Side-chain changes in a minibinder against a GGDEF domain

The target is the GGDEF domain of the uncharacterized 76.5 kDa protein in the phbC 3' region of Thiocystis violacea. Its site spans several strands, a helix and the loop leading into that helix.

Target sequence: GVHGLVIIDVDGSQGILNALGLTATEKLLRELESLLSKTMTPEESATRMDDFRYGLLAKRETLSKLEALASTLCQQLSGLKPQDRDIKLEVSVSVGVGLFDPPADDAFAMVSRAEKAAAGAKSAGGNQAHVWSA

Starting minibinder, 80 residues: MSEELAEEFAIEYKNFEELEEGYYLARDFAENSDDEEVREFFESIERNFKVARKYYENGERSTLRAAIMLVQLLLREVVA

Structure prediction before any mutation:
């Protein structure tokens, strides 16, 4: 199979916090976590890396399937809506995938690749998924 | 013994201290293994644990969490 660190960065996070406040923002993020969990296999793991950043250590059969996972996550997570229906807020994520080949690669390479890909997605306007390429 | 380690490594580690305890268990397992592939695989575990430790010492909490996931993946694999 193919391994990758999938970084999921919530776009416009300060704007979300300003619009919803802390409690409602955390409820939105718990919904994000629920959706993320539903895409995972039992062999995969995920963590909250920062207030608005998640990491999924993914394994899929092919590079194409890992790319599809990243695109699917971007599409599904960008459909999240605040529980208060009176608040009109568009939520999107930027997704970056850093491929690595354990045990040959190390955590530094993995993280650097995923961060570069996620930053590229955000720089290109957000609401999209990028896969790091050599 | 490896069955007990597999159960230990199946639990999700939440912080560096838990990872460090798992690392020492894996080191002991590898040092007592007759299997050269296990000892060679442990070198990868050690290299990555050192990356995680550096993140921890530097206060790099976001990257530390990703490194913990990777080291734990490797811990699970060495006893599989």

All structures and binding outcomes here are computed predictions, and none comes from an assay. Each candidate is made from the template, the best design so far. Mutations are always in the binder, and the target's residues are marked as such.

1. Problem: Arg47 in helix 3 hydrogen-bonds to the backbone of target Pro103, and Thr63 in helix 4 rests on target Val111. Can a candidate with Arg47Phe and Thr63Tyr out-bind the starting design? Solution: No, it is predicted to fall far short. Tyr63 adds a hydrogen bond to target Glu115, but Phe47 lies against target Asp106 without the backbone bond, and binder Val51 loses target Ala107 and Phe108. Helix 3 may have lost its anchoring, though neither mutation is tested alone.

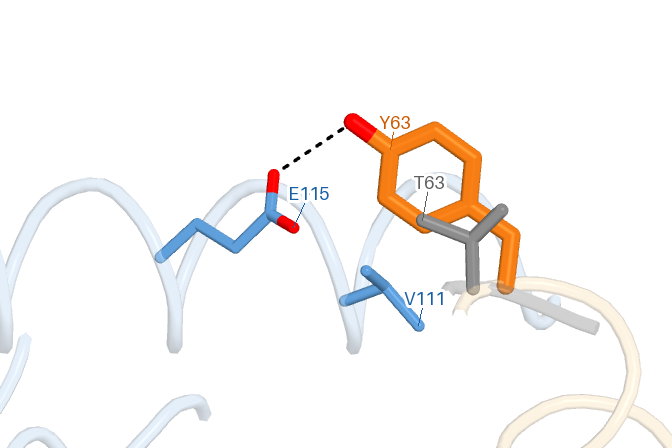
Thr63Tyr beside target Val111 and Glu115, with the old side chain gray, the new one orange and target residues blue. In every panel, a dashed line is a polar contact in that particular model; only those that persist from model to model count as bonds in the text.

2. Problem: In helix 4, Thr63 touches target Val111, while Arg65 meets target Thr47 and bonds to the backbone of target Arg48. Would you keep or drop Thr63Arg with Arg65Lys? Solution: Keep it; predicted binding improves, and this becomes the template. Arg63 retains the valine contact and forms a salt bridge with target Glu115. Lys65 preserves the backbone bond and shifts onto target Met49. The new charge pair is a plausible contributor, but the mutations share the result.

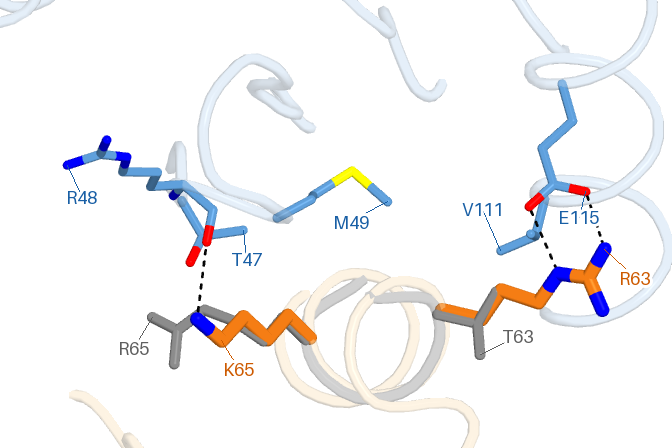
Thr63Arg and Arg65Lys with target Thr47, Arg48, Met49, Val111 and Glu115.

3. Problem: In helix 3, Ser44 has no stable contact and Arg47 bonds to the backbone of target Pro103; in helix 4, Leu73 touches target Leu57. How would you characterise the outcome of Ser44Ile, Arg47Lys and Leu73Met? Solution: Slightly improved predicted binding, so all three carry forward. Ile44 covers target Pro103, Lys47 keeps the bond and adds target Asp106, and Met73 reaches target His3 as well as Leu57. Together they probably bury a little more surface.

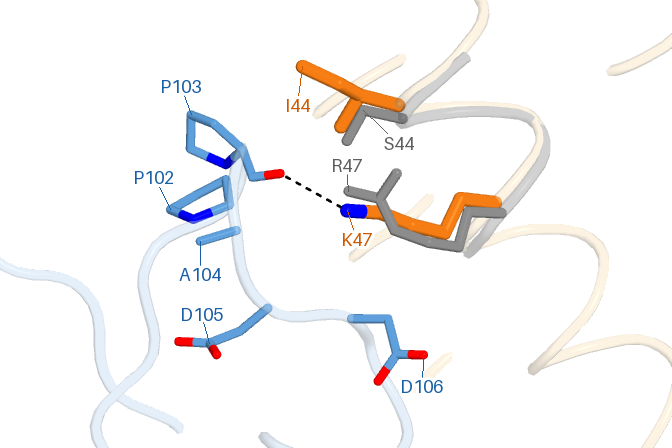
Ser44Ile and Arg47Lys along the target loop from Pro102 to Asp106.

4. Problem: Ile44 sits on target Pro103, and Tyr55 in helix 3 grazes the target helix. Leu70 in helix 4 nestles among target Leu57, Phe100, Ala107 and Met110. Would a candidate with Ile44Thr, Tyr55Val and Leu70Lys bind better or worse? Solution: Far worse than the template, by prediction. No reliable bound arrangement emerges, so new contacts cannot be read. Putting a charged lysine into a hydrophobic pocket is the likeliest cause, though that mutation is not tested alone.

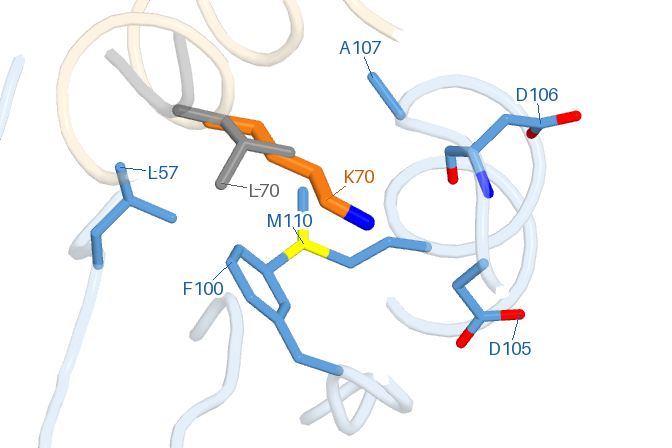
Leu70Lys among target Leu57, Phe100, Ala107 and Met110.

5. Problem: Loop residue Glu12 brushes target Ala46, and Arg63 pairs with target Glu115. Met69 in helix 4 spreads over target Ser45, Ala46, Thr47, Gly55 and Leu57. What is the net effect of Glu12Met, Arg63Lys and Met69Thr? Solution: A net loss in predicted binding. Met12 and Lys63 preserve the earlier contacts, while Thr69 reaches only target Ser45 and Leu57. Threonine is beta-branched, forking next to the backbone, which may suit this helical position poorly.

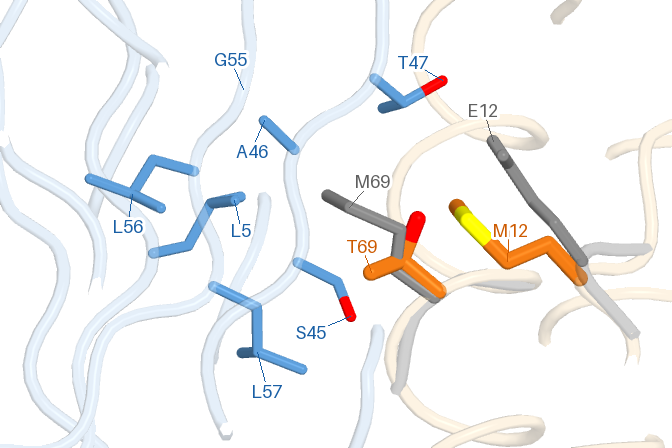
Met69Thr and Glu12Met near target Ser45, Ala46, Thr47 and Leu57.

6. Problem: Met69 lies across the target strands, and Met73 contacts target His3 and Leu57. Is Met69Leu with Met73Gln favourable or unfavourable? Solution: Neither; it looks neutral in the model, and the template stays. Leu69 gives up only target Gly55, and Gln73 keeps target Leu57 but loses His3. Contacts also appear near the binder's N-terminus. Leucine seems a reasonable hydrophobic substitute here.

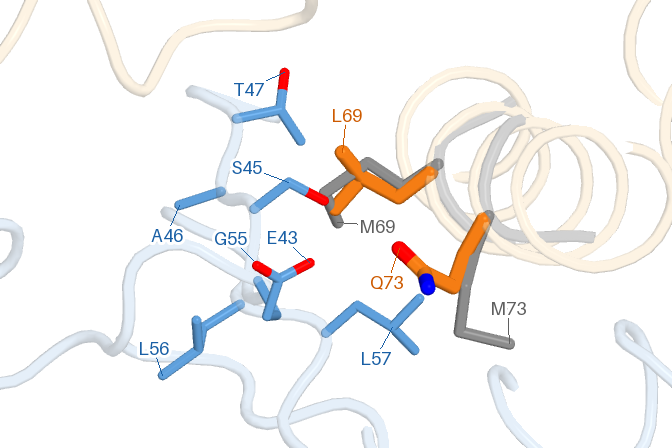
Met69Leu and Met73Gln with target Ser45, Thr47, Gly55 and Leu57.

7. Problem: Asn48 in helix 3 touches target Asp106 and bonds to the backbone of target Ala107, while Leu74 in helix 4 skims target Pro102. Can Asn48His with Leu74Val out-bind the template? Solution: No, its predicted binding falls short. His48 keeps both contacts and adds a backbone bond to target Pro102, which Val74 still only skims. Helix 4 loses some packing against target Met49, Gly55 and Glu115, perhaps because the binder seats differently.

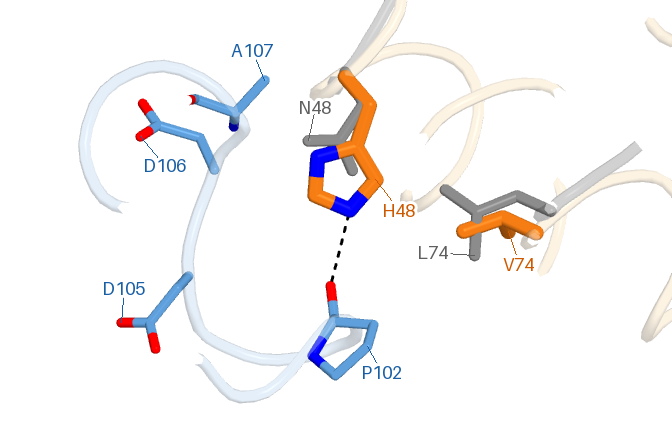
Asn48His and Leu74Val beside target Pro102, Asp106 and Ala107.

8. Problem: Met1 at the N-terminus and Phe41 in helix 3 make no lasting target contact, and Glu12 only brushes target Ala46. Would you keep or drop Met1Gly, Glu12Pro and Phe41Thr? Solution: Keep them; predicted binding improves slightly, giving a new template. None of the new residues holds the target, although binder Ile44 gains target Pro102 and binder Asn48 gains target Phe100. The benefit is presumably indirect.

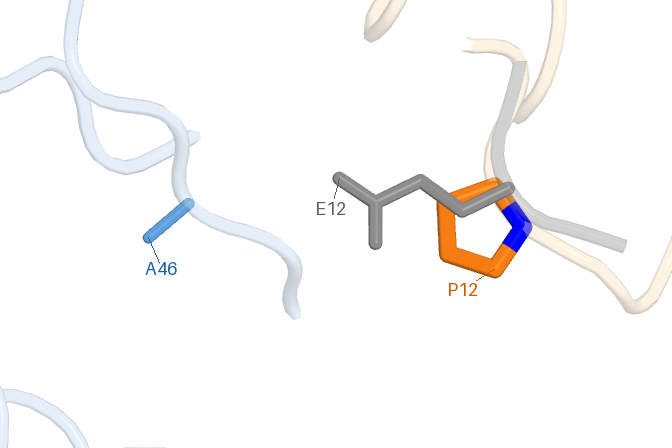
Glu12Pro near target Ala46.

9. Problem: Val51 in helix 3 fits against target Asp106, Ala107 and Phe108, and Ala66 in helix 4 against target Leu5 and Met49. How would you characterise Val51Met with Ala66Val? Solution: Impaired binding is predicted. Val66 adds target Val111, but Met51 retains only target Phe108, and several neighbouring contacts disappear. The larger side chains may crowd a close fit.

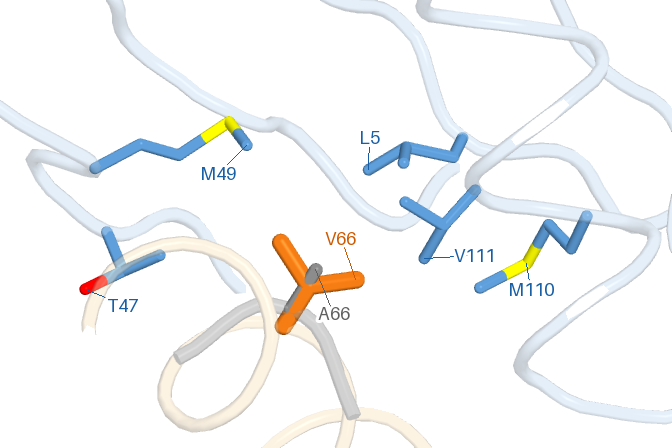
Ala66Val among target Leu5, Met49 and Val111.

10. Problem: Tyr55 grazes target Ala107, Phe108 and Val111, while Glu7 in helix 1 and Gln72 in helix 4 have no steady partner on the target. Would a candidate with Glu7Lys, Tyr55Phe and Gln72Asn bind the target better or worse than the template? Solution: Neither; it is modelled as about the same, and the template stays. Phe55 settles on target Phe108, and the other two remain unengaged. The tyrosine hydroxyl appears dispensable.

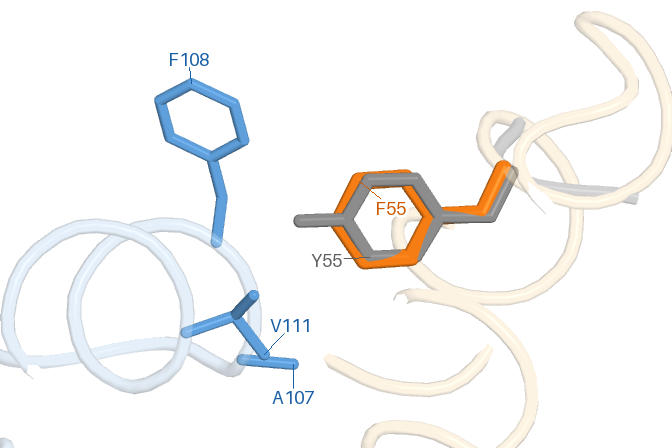
Tyr55Phe beside target Ala107, Phe108 and Val111.

11. Problem: Arg63 engages target Val111 and Glu115, and Met73 engages target His3 and Leu57. What is the net effect of Arg63Lys and Met73Asn? Solution: A net loss in computed binding. Lys63 keeps the salt bridge, Asn73 trades target His3 for a hydrogen bond to target Lys59, and binder Lys65 loses its backbone bond. Short, polar asparagine may cover the strands poorly, or lysine may be an imperfect replacement for arginine.

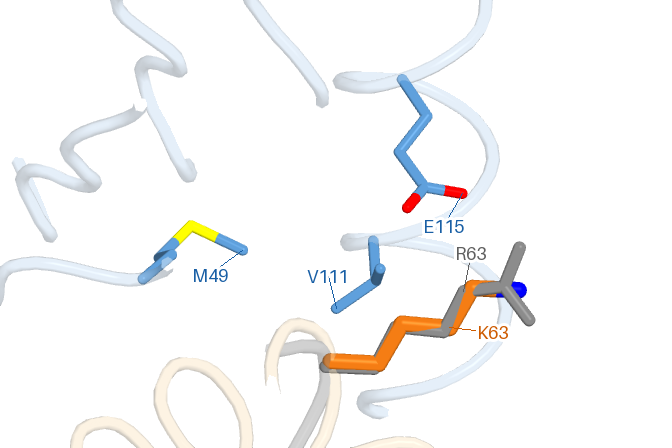
Arg63Lys with target Met49, Val111 and Glu115.

12. Problem: In helix 4, Ser62 and Lys65 bond to the backbones of target Met49 and Arg48 respectively, and Arg63 pairs with target Glu115. Are Ser62Ile, Arg63Glu and Lys65Gln together favourable or unfavourable? Solution: Unfavourable, by prediction. Ile62 and Gln65 still touch target Met49, but both backbone bonds vanish, and Glu63 puts a negative charge near target Glu115. Repulsion and lost hydrogen bonds could both contribute.

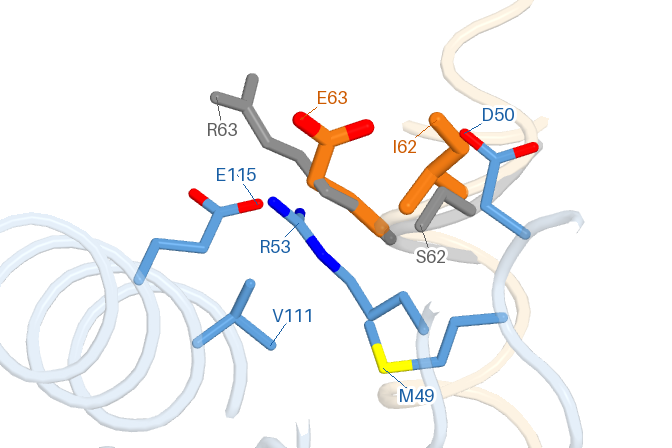
Ser62Ile and Arg63Glu near target Met49, Asp50, Val111 and Glu115.

13. Problem: Tyr55 lightly touches the target helix, while Lys65 bonds to the backbone of target Arg48 and leans on target Met49. Can Tyr55Trp with Lys65Arg out-bind the template? Solution: No, a tie is predicted, and the template stands. Trp55 packs against target Ala107, Phe108 and Val111, and Arg65 bonds to target Thr47 instead. Packing lost by binder Val51 and Ser62 may offset the larger ring's contacts.

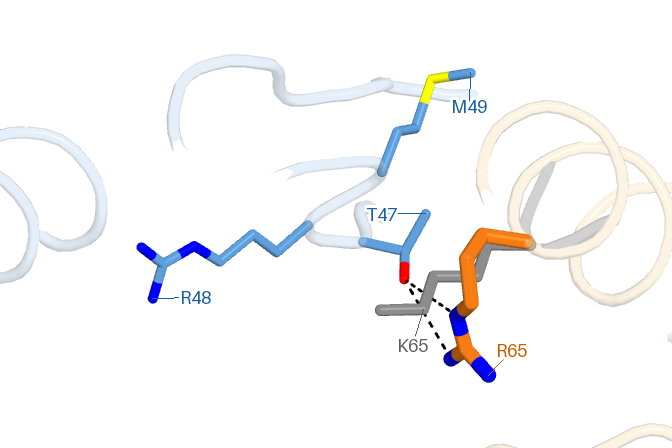
Lys65Arg beside target Thr47, Arg48 and Met49.

14. Problem: Leu25 in helix 2 and Glu36 in helix 3 lack stable target contacts, whereas Met73 meets target His3 and Leu57. Would you keep or drop Leu25Ala, Glu36Pro and Met73Gln? Solution: Drop them; predicted binding suffers. Ala25 and Pro36 stay unengaged, and Gln73 loses target His3. Candidate 6 tolerates that same loss, so the smaller alanine or the helical proline may be unsettling the binder's own fold.

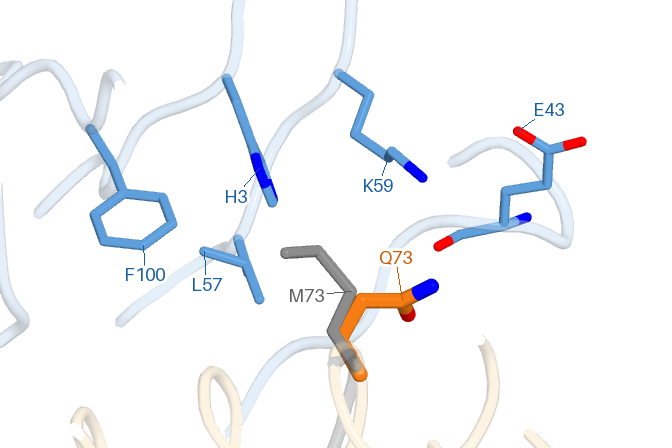
Met73Gln with target His3, Leu57 and Lys59.

15. Problem: In helix 4, Ala67 grazes target Ala107, Met73 touches target His3 and Leu57, and Leu74 rests on target Phe100. How would you characterise Ala67Leu, Met73Tyr and Leu74Met? Solution: Impaired binding in the model. Leu67 presses on target Ala107, Tyr73 adds a hydrogen bond to target His3, and Met74 keeps target Phe100. Contacts made by binder Lys47, Asn48 and Val51 shift or disappear, suggesting that the added bulk displaces helix 3.

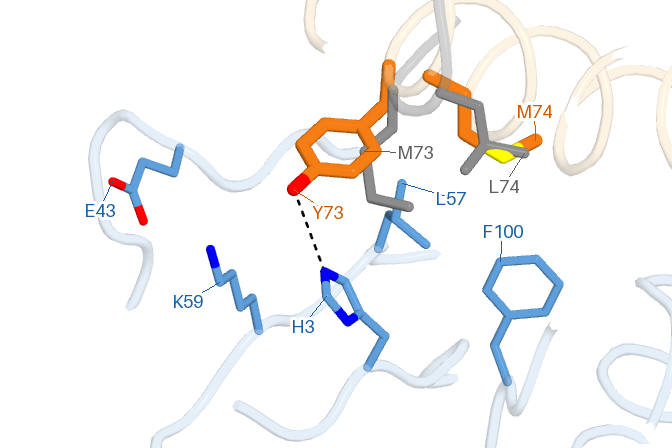
Met73Tyr and Leu74Met near target His3, Leu57 and Phe100.

16. Problem: Lys65 bonds to the backbone of target Arg48, Met69 covers target Ser45, Ala46, Thr47 and Leu57, and Met73 meets target His3 and Leu57. Would a candidate carrying Lys65Arg, Met69Ala and Met73Gln bind the target better or worse than the template? Solution: Neither; it is expected to be about the same, so the template stays. Arg65 bonds to the backbone of target Met49, and Ala69 touches only target Leu57. Gln73 hydrogen-bonds to target His3 and Ser45 and the backbones of target Glu43 and Leu57, possibly compensating for the lost packing.

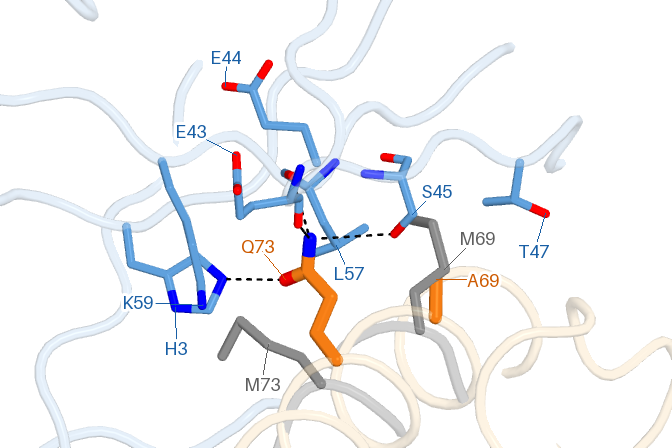
Met69Ala and Met73Gln with target His3, Glu43, Ser45 and Leu57.

17. Problem: Loop residue Lys14 and Ala26 in helix 2 have no persistent target contact, while Met69 spans the target strands. What is the net effect of Lys14Glu, Ala26Leu and Met69Ala? Solution: No net effect is predicted, and the template is unchanged. Glu14 and Leu26 remain unengaged, and Ala69 again keeps only target Leu57. Binder Glu77 gains a hydrogen bond to target His3 and a salt bridge with target Lys59, which may make up the difference.

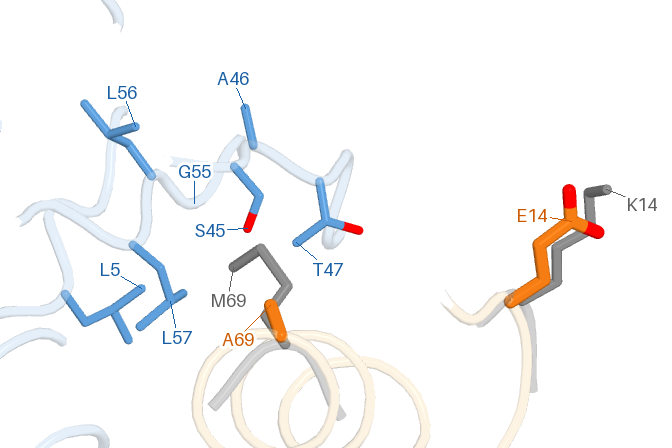
Met69Ala and Lys14Glu, shown with target Ser45, Ala46, Thr47 and Leu57.

18. Problem: Lys65 contacts target Arg48 and Met49, Met69 covers target Ser45, Ala46, Thr47 and Leu57, and Met73 touches target His3 and Leu57. Are Lys65Arg, Met69Ile and Met73Gln together favourable or unfavourable? Solution: Unfavourable for predicted binding. Ile69 keeps the methionine's partners, Arg65 bonds to target Thr47, and Gln73 bonds to target His3 and the backbone of target Glu43. Only position 69 differs from candidate 16, so isoleucine fares worse than alanine in this setting. Its beta-branch may strain the helix or restrict Gln73.

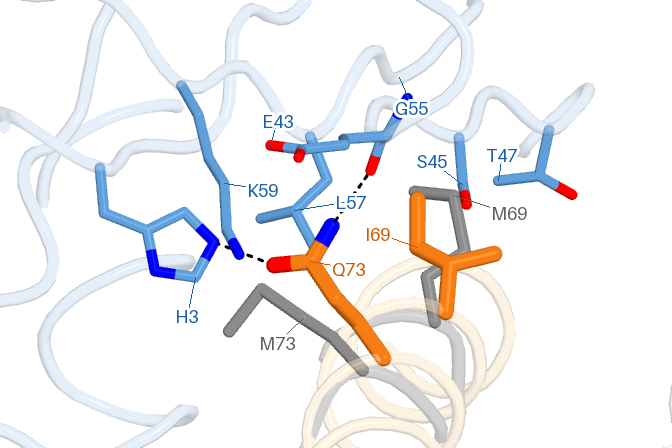
Met69Ile and Met73Gln with target His3, Glu43, Ser45, Thr47 and Leu57.

The best design overall is candidate 8, which is predicted to bind far better than the start. It carries Met1Gly, Glu12Pro, Phe41Thr, Ser44Ile, Arg47Lys, Thr63Arg, Arg65Lys and Leu73Met, and its interface is modelled with confidence.

Final sequence: GSEELAEEFAIPYKNFEELEEGYYLARDFAENSDDEEVRETFEIIEKNFKVARKYYENGERSRLKAAIMLVQMLLREVVA

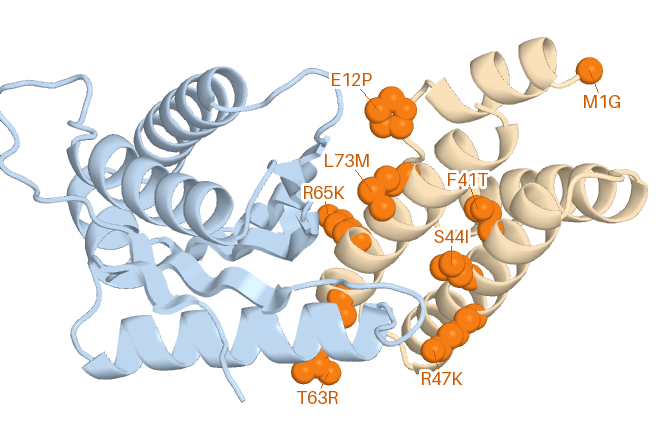
The final complex, with the target pale blue, the binder pale orange and side chains that differ from the start as orange spheres.

What does this target want from a binder? Along helix 4, the predictions favour a hydrophobic centre with polar contacts at its edge. Leu70 sits among target Leu57, Phe100, Ala107 and Met110, flanked by the binder's small Ala66 and by its Met69, Met73 and Leu74. Arg63 supplies a long, positive partner for target Glu115, while Ser62 and Lys65 donate hydrogen bonds to the target backbone. In the combinations tried, position 65 also accepts arginine, 69 leucine or alanine, and 73 glutamine.

Along helix 3, the predictions favour Ile44 against target Pro102 and Pro103, backbone hydrogen bonds from Lys47 and Asn48, and compact Val51 against the target helix. Position 55 accepts tyrosine, phenylalanine or tryptophan.

The cautions are inferred mostly from combined mutations. The predictions disfavour a charge at binder position 70, an acid at 63, aromatic rings at 47 and 63 together, beta-branching at 69, and extra bulk around 51, 66 and 67. A new contact is of doubtful value when it comes at the cost of those already holding the two helices against the target.